User: The target is an ArsR family transcriptional regulator, or possibly one domain of it, and the binder is a nanobody.

Target sequence: MVFRKLKSEAEIAIRHLKVLKAVMEKQPIGIFKLSDLLDMPKHRVRYSLRVLEQSGIIVPTQYGAMIRDEGYDKIEEMKKDVNELKDMIQNIEEILNEL

Starting nanobody: QVQLVESGGGLAKPGGSLRLSCVATGTISSIIDVGWYRQAPGKDRELVAEILGGDGPDYADSVKGRFTISRDDAKNAVYLQMSDLKSEDTAVYYCNIRIGQRVGGSYTYPDYWGQGTRVTVSS

A model of the two together, with the target as the first chain:
């Protein structure tokens, strides 16, 4: 209950990252092919692509989604952010273990 | 700026055919996604057909096998061939195009909507 929202947001992030990974590997790639590849409903793929576009990571083209030049820098920033999240999760675990 | 002009609507009898056209004019670097939507009186706008970047075409179940979407990038045009028309197809039809643009050195990817063309199917 206390962590329900946190877990939900993490699951959403994982979904966005799975879409991003597929775009990196298969670009240019469209929604239907991503949906098949990831076994993910088209509306979830569309949502993830829009989030990645708004974050400046991907660009839509007539041939499908592609990584922007600036998107590679943003991916490196996310890797750094994950280290911060790891520290926060470990702190949560440490507090729980003292109970 | 980009403008979309729809045409080809009108009156049809059940079983008849109409061909809708949508032409985009203005500052266009690329056409990414194209689609046709419709709105019947008292109902929400619904997707009829689309061609998305890298994929398509895809159709609403209610029009599958009767309608065909196509695009002509050289003319910046999108078409909807409607065959075997039914009274349930009566609606205002809108084209929607997602267009790549360069404005002030930056790329943007806005969606544009036409003003609509009326299709009436009556016995």
């Amino acid at each position: 209950m206390v962590f329900r929202k946190l877990k939900s947001e993490a699951e959403i992030a994982i979904r966005h990252l799975k879409v991003l990974k597929a775009v990196m590997e298969k670009q240019p790639i469209g929604i239907f092919k991503l949906s098949d590849l990831l076994d993910m409903p088209k509306h979830r793929v569309r949502y993830s692509l829009r989030v990645l576009e708004q974050s400046g990571i991907i660009v839509p083209t007539q041939y499908g989604a592609m990584i922007r030049d600036e998107g590679y820098d943003k991916i490196e920033e996310m890797k750094k952010d994950v280290n911060e999240l790891k520290d926060m999760i470990q702190n949560i675990e440490e507090i729980l273990n003292e109970l | 700026q980009v403008q979309l002009v729809e045409s080809g609507g009108g009156l049809a009898k059940p079983g008849g055919s109409l061909r809708l056209s949508c032409v985009a004019t203005g500052t266009i670097s690329s056409i990414i996604d194209v689609g046709w939507y419709r709105q019947a009186p008292g109902k929400d706008r619904e997707l009829v057909a689309e061609i998305l970047g890298g994929d398509g075409p895809d159709y609403a179940d209610s029009v599958k096998g009767r309608f065909t979407i196509s695009r002509d990038d050289a003319k910046n045009a999108v078409y909807l061939q409607m065959s075997d028309l039914k009274s349930e197809d009566t609606a205002v039809y809108y084209c929607n195009i997602r267009i790549g643009q360069r404005v002030g050195g930056s790329y943007t990817y806005p969606d544009y909507w036409g003003q609509g063309t009326r299709v009436t199917v009556s016995s």

Which part of the target forms the site?

Advisor: It includes helical residues from Ile31 to Glu53, a short strand at Val59 and Pro60, and the loop that follows. Numbering runs sequentially along each chain, with no antibody scheme. All structures and binding effects here are computed predictions rather than measurements.

User: What does I32L do in CDR1?

Advisor: The starting nanobody has no reliable pose, so its Ile32 has no known partners. Computed binding goes down. The variant cannot be placed either, leaving the cause unclear.

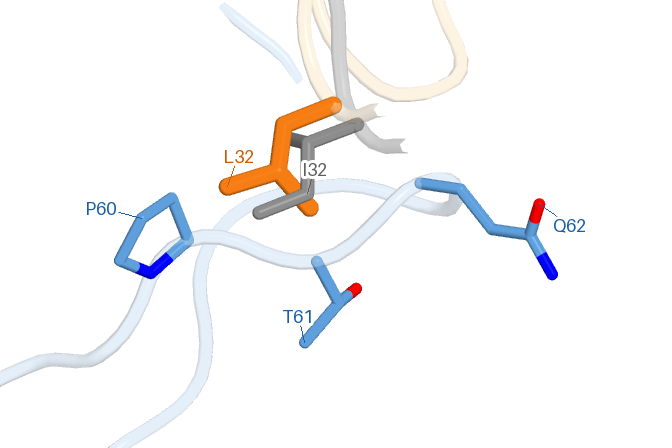
I32L, with the old side chain gray, the new one orange, and target Pro60, Thr61 and Gln62 blue. The close-ups each come from a single predicted structure, whose polar contacts are dashed; the text counts only contacts that most of the models share.

User: And L52G, in CDR2?

Advisor: Leu52's contacts are likewise unknown. With glycine, computed binding goes down, and there is still no dependable pose to explain why.

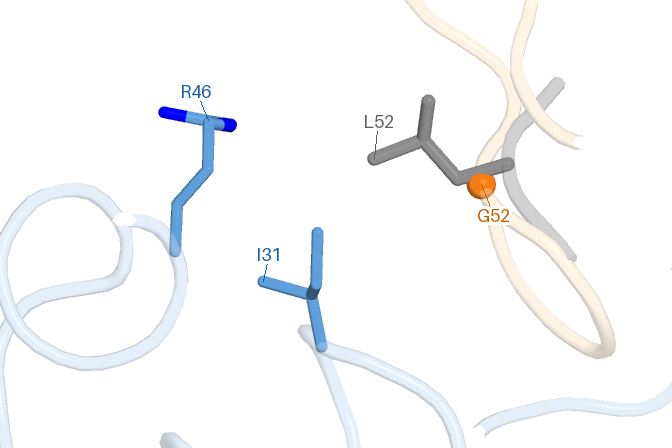
L52G beside target Ile31 and Arg46.

User: What about D58N, also in CDR2?

Advisor: Asp58 has no assignable contacts. Computed binding goes up, making this variant the current lead. A credible pose emerges, with Asn58 against target Phe32, so a neutral side chain may suit that aromatic neighbor better.

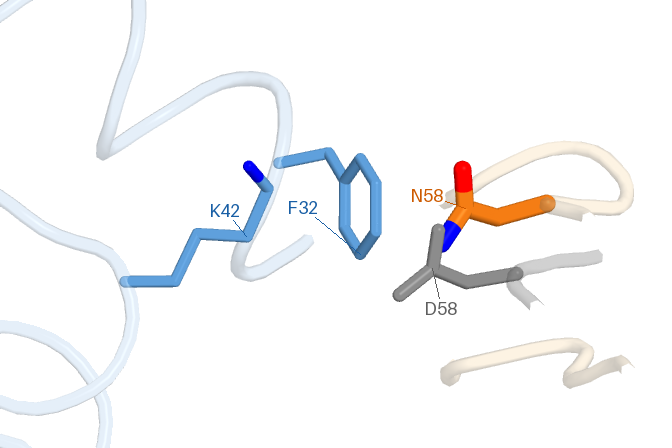
D58N beside target Phe32 and Lys42.

User: How does I31L+I32S+G53R fare?

Advisor: Binder Ile31 grazes target Gln62, Ile32 rests on target Pro60 and Thr61, and Gly53 skims target Gly30, Ile31 and the Thr61 to Gly64 loop. Computed binding goes down sharply, and the pose becomes uncertain. Arginine may crowd the loop and serine may sacrifice nonpolar contact, but their effects cannot be separated.

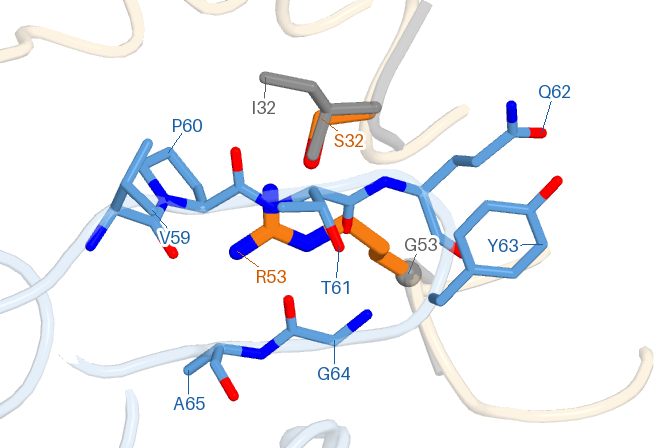
G53R and I32S laid onto the earlier design's pose, with target Val59 through Ala65.

User: What happens with D55N?

Advisor: Asp55 in CDR2 lies against target Gly30 and Phe32 and hydrogen bonds to the backbone of target Ile31, Phe32 and Lys33. Computed binding goes far down, with no reliable pose. Backbone NH groups at the start of a helix favor a carboxylate, which a neutral amide probably replaces poorly.

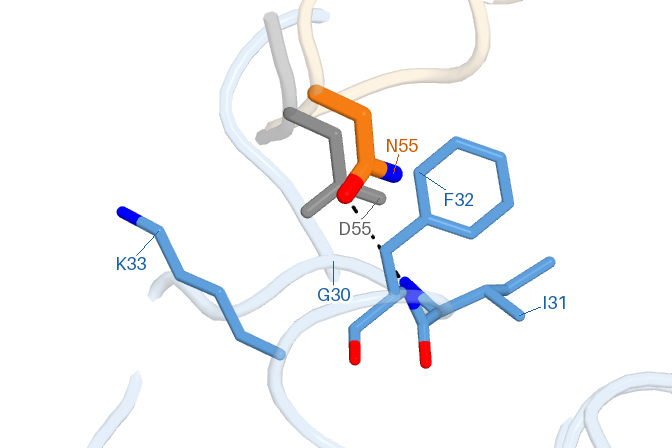
D55N beside target Gly30 through Lys33.

User: And I32H?

Advisor: Binder Ile32 sits on target Pro60 and Thr61. Histidine sends computed binding down steeply, and the nanobody cannot be placed with confidence. A polar ring may fit poorly against proline.

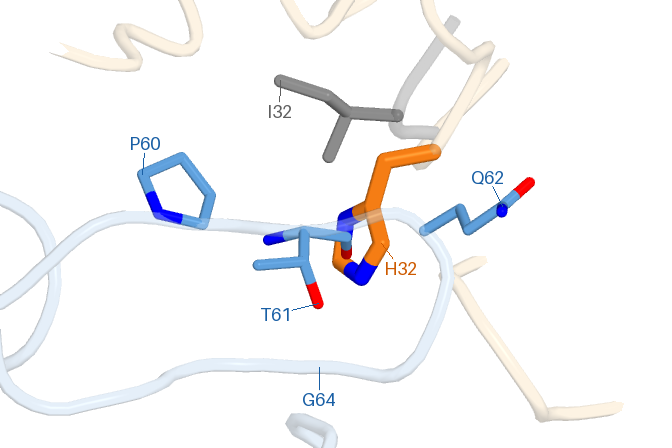
I32H near target Pro60, Thr61 and Gln62.

User: What does R98Y do in CDR3?

Advisor: Arg98 forms a salt bridge with target Glu53 and leans on target Pro60 and Arg50, despite the latter's like charge. Computed binding goes down heavily, leaving no trustworthy pose. The salt bridge, which tyrosine cannot make, plausibly outweighs the repulsion.

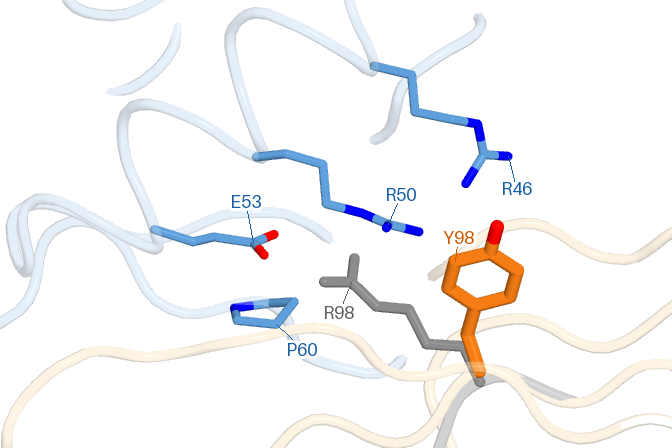
R98Y laid onto the earlier design's pose, with target Arg46, Arg50, Glu53 and Pro60.

User: How about S30Y in CDR1?

Advisor: Ser30 has no lasting contact with the target. Computed binding goes up, and the substitution joins the current lead. Tyr30 hydrogen bonds to the backbone of target Pro60. Its longer reach apparently compensates for Ile32 losing target Thr61 and Arg98 losing target Pro60.

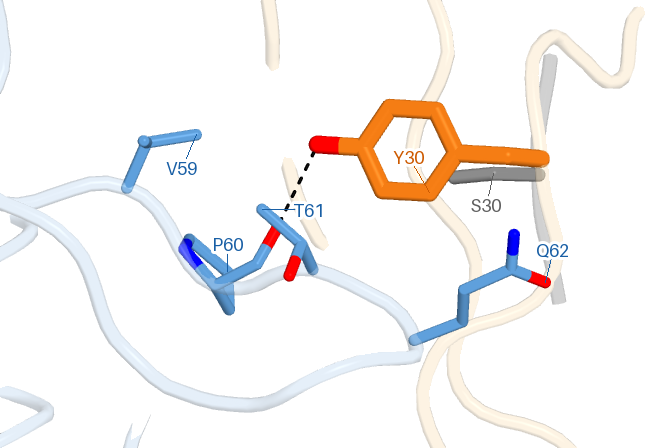
S30Y beside target Val59 through Gln62.

User: What comes of I32L+N58G+D111V?

Advisor: Binder Ile32 touches target Pro60, Asn58 meets target Phe32, and Asp111 in CDR3 forms a salt bridge with target Arg50. Computed binding goes down greatly. With the pose now uncertain, no substitution can be singled out, although I32L was also unfavorable alone.

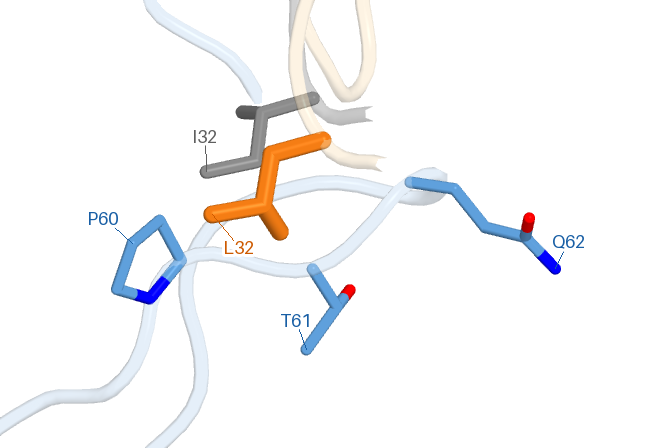
I32L near target Pro60, Thr61 and Gln62.

User: And Y30A+N58D+Y107G?

Advisor: Tyr30 bonds to target Pro60's backbone, Asn58 contacts target Phe32, and Tyr107 in CDR3 has no stable partner. Here computed binding goes down. Ala30 loses the bond, Asp58 still meets Phe32, and Gly107 brushes target Glu53 and Gln54. Binder Ile32 and Arg98 regain their lost contacts, while Arg102 approaches the like-charged target Arg68. Undoing both earlier gains probably explains the decline.

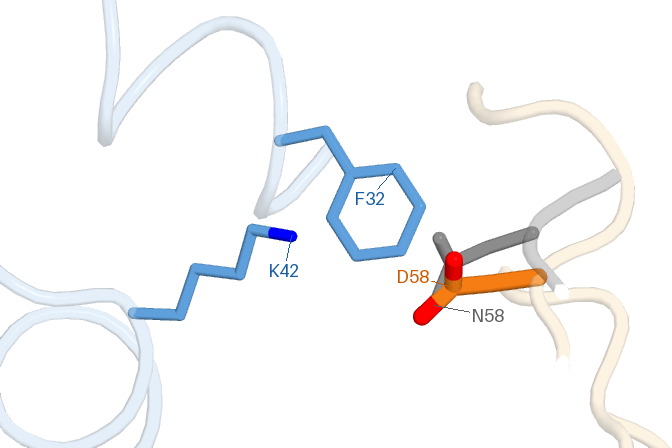
N58D beside target Phe32 and Lys42.

User: What about G53A+N58H+Y107E?

Advisor: Gly53 lightly touches target Gly30, Ile31 and the Gln62 loop, Asn58 rests on target Phe32, and Tyr107 remains unpartnered. Computed binding goes up, and all three enter the current lead. Ala53 and Tyr30 now press against target Gln62, although binder Gly54 loses its backbone bond to it. His58 keeps the Phe32 contact, and Glu107 finds no steady partner. Snugger packing may be responsible, but no substitution is isolated.

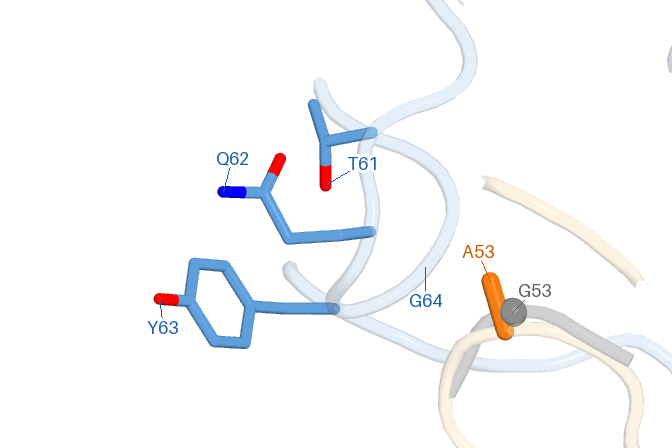
G53A beside target Thr61 through Gly64.

User: How does S29K+I99V+S106G compare?

Advisor: None of these binder residues consistently touches the target. Computed binding is about level, so the current lead stays. The replacements make no lasting contact either, which likely explains it.

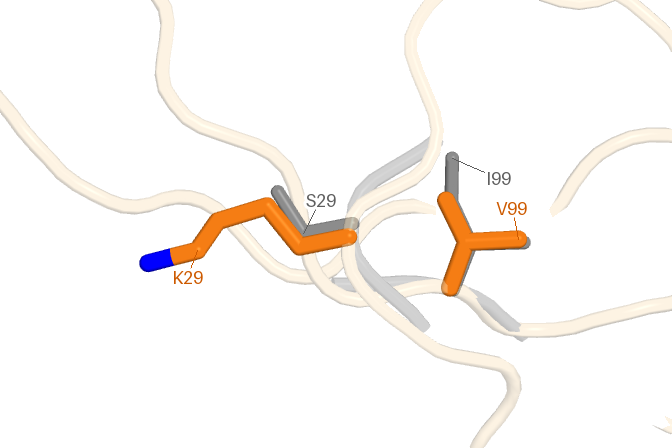
S29K and I99V, with no target residue close enough to draw.

User: What happens with G54A+D55E+D111N?

Advisor: Gly54's backbone hydrogen bonds to target Lys33, Asp55 holds the target backbone from Ile31 to Lys33, and Asp111 now only grazes target Arg50. Computed binding goes down sharply. Ala54 loses its bond and merely brushes the target, whereas Glu55 and Asn111 keep their predecessors' contacts. Position 54 may need glycine's flexibility, or the longer glutamate may be strained.

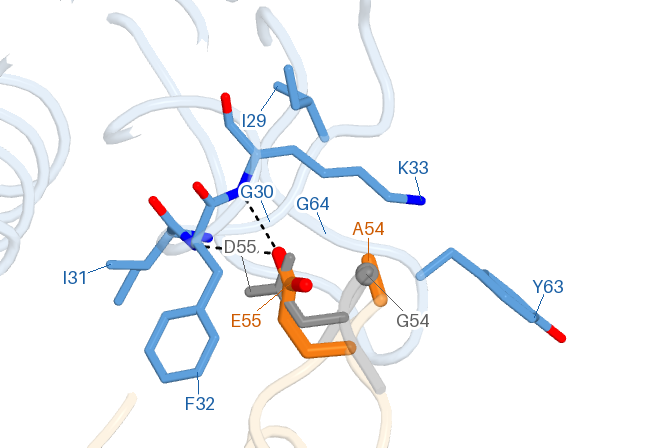
D55E and G54A beside target Ile29 through Lys33, Tyr63 and Gly64.

User: And Y30S+A53G+H58D?

Advisor: Tyr30 engages target Pro60 through Gln62, Ala53 meets target Gln62, and His58 lies on target Phe32. These reversions take computed binding far down. Ser30 disengages and Gly53 only skims the loop, while Asp58 stays on Phe32. Gly54 regains its bond to Gln62 and Asp55 gains a salt bridge with target Lys33, apparently too little to compensate. Only Glu107 still differs from the start, so it cannot sustain the gains alone.

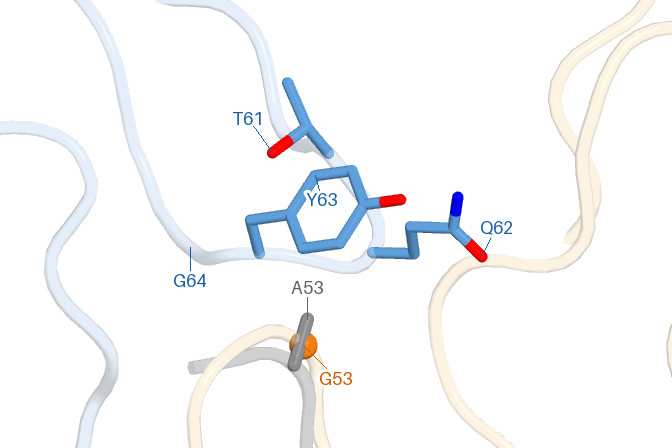
A53G beside target Thr61 through Gly64.

User: What does S29K do by itself?

Advisor: Ser29 in CDR1 has no regular target partner. Computed binding is essentially unchanged, and the substitution is not kept. Lys29 also stays unengaged, suggesting a position outside the interface.

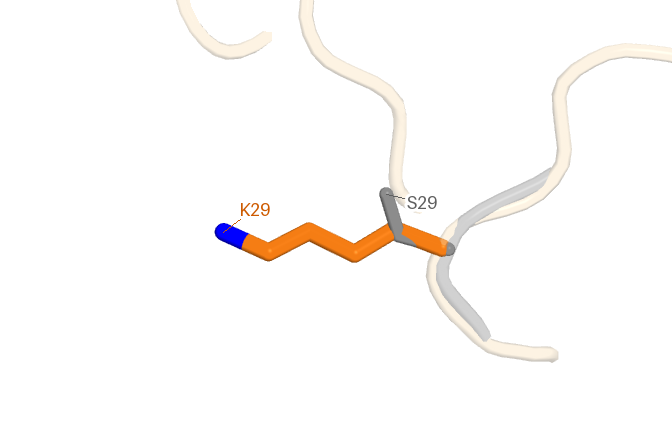
S29K, with no target residue near enough to show.

User: How about D111E?

Advisor: Asp111 makes only glancing contact with target Arg50. Computed binding holds about steady, so the current lead keeps aspartate. Glu111 does form a salt bridge with Arg50, but the cost of shedding water and ordering a longer side chain may cancel the benefit.

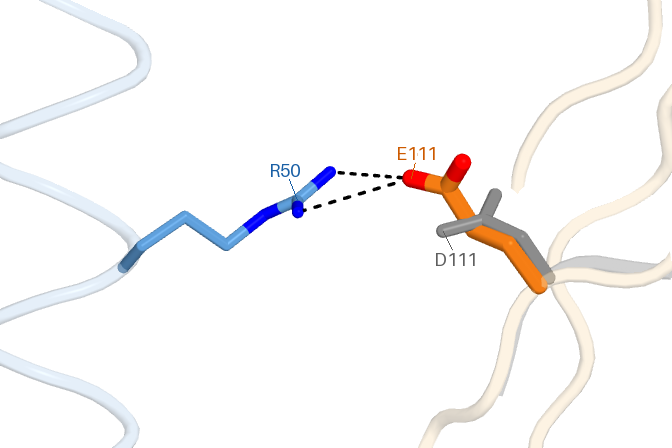
D111E beside target Arg50.

User: And D55Q?

Advisor: Asp55 bonds to the backbone of target Ile31, Phe32 and Lys33. Computed binding goes down steeply. Gln55 still rests on target Gly30 and Phe32 but bonds only to Lys33, while Gly54 trades its bond with Lys33 for one with target Gln62. As with D55N, an amide seems a poor substitute for the carboxylate.

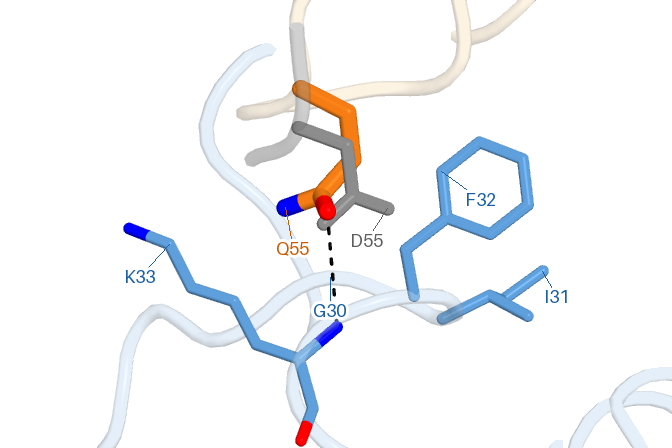
D55Q beside target Gly30 through Lys33.

User: Which design is best overall?

Advisor: It is the one carrying S30Y+G53A+D58H+Y107E: QVQLVESGGGLAKPGGSLRLSCVATGTISYIIDVGWYRQAPGKDRELVAEILAGDGPHYADSVKGRFTISRDDAKNAVYLQMSDLKSEDTAVYYCNIRIGQRVGGSETYPDYWGQGTRVTVSS

Its computed binding is far above the starting nanobody's, with moderate confidence in the predicted interface.

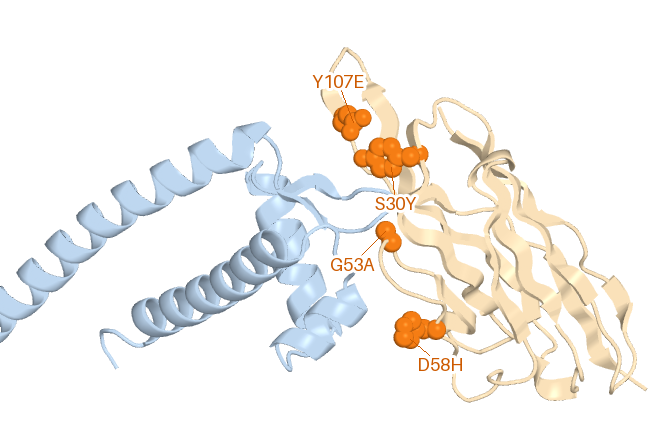
The whole final complex, with the target pale blue, the binder pale orange, and side chains that differ from the start as orange spheres.

User: What does this target want from a binder?

Advisor: The predictions favor a CDR2 fitted to the helix at target Ile31 to Lys33, with Asp55's short carboxylate bonding to the backbone, glycine at 54, and nonpolar Leu52 against target Ile31 and Phe32. At binder position 58, also against Phe32, they favor asparagine or histidine over aspartate.

Around target Val59 to Gln62, they favor Tyr30 for hydrogen bonding and packing, branched nonpolar Ile32, and small Ala53, though Ala53 and His58 are supported only in combination. Binder Arg98 supplies a positive charge for target Glu53. Binder Glu50 pairs with target Lys42, and Tyr109 covers target Val59 and Pro60, but no variant tests either.

Changes at binder positions 29, 99 and 106, or an added salt bridge at 111, bring no clear predicted gain. The predictions argue against amides at 55, leucine or polar residues at 32, glycine at 52, tyrosine at 98, and probably a bulky side chain at 53.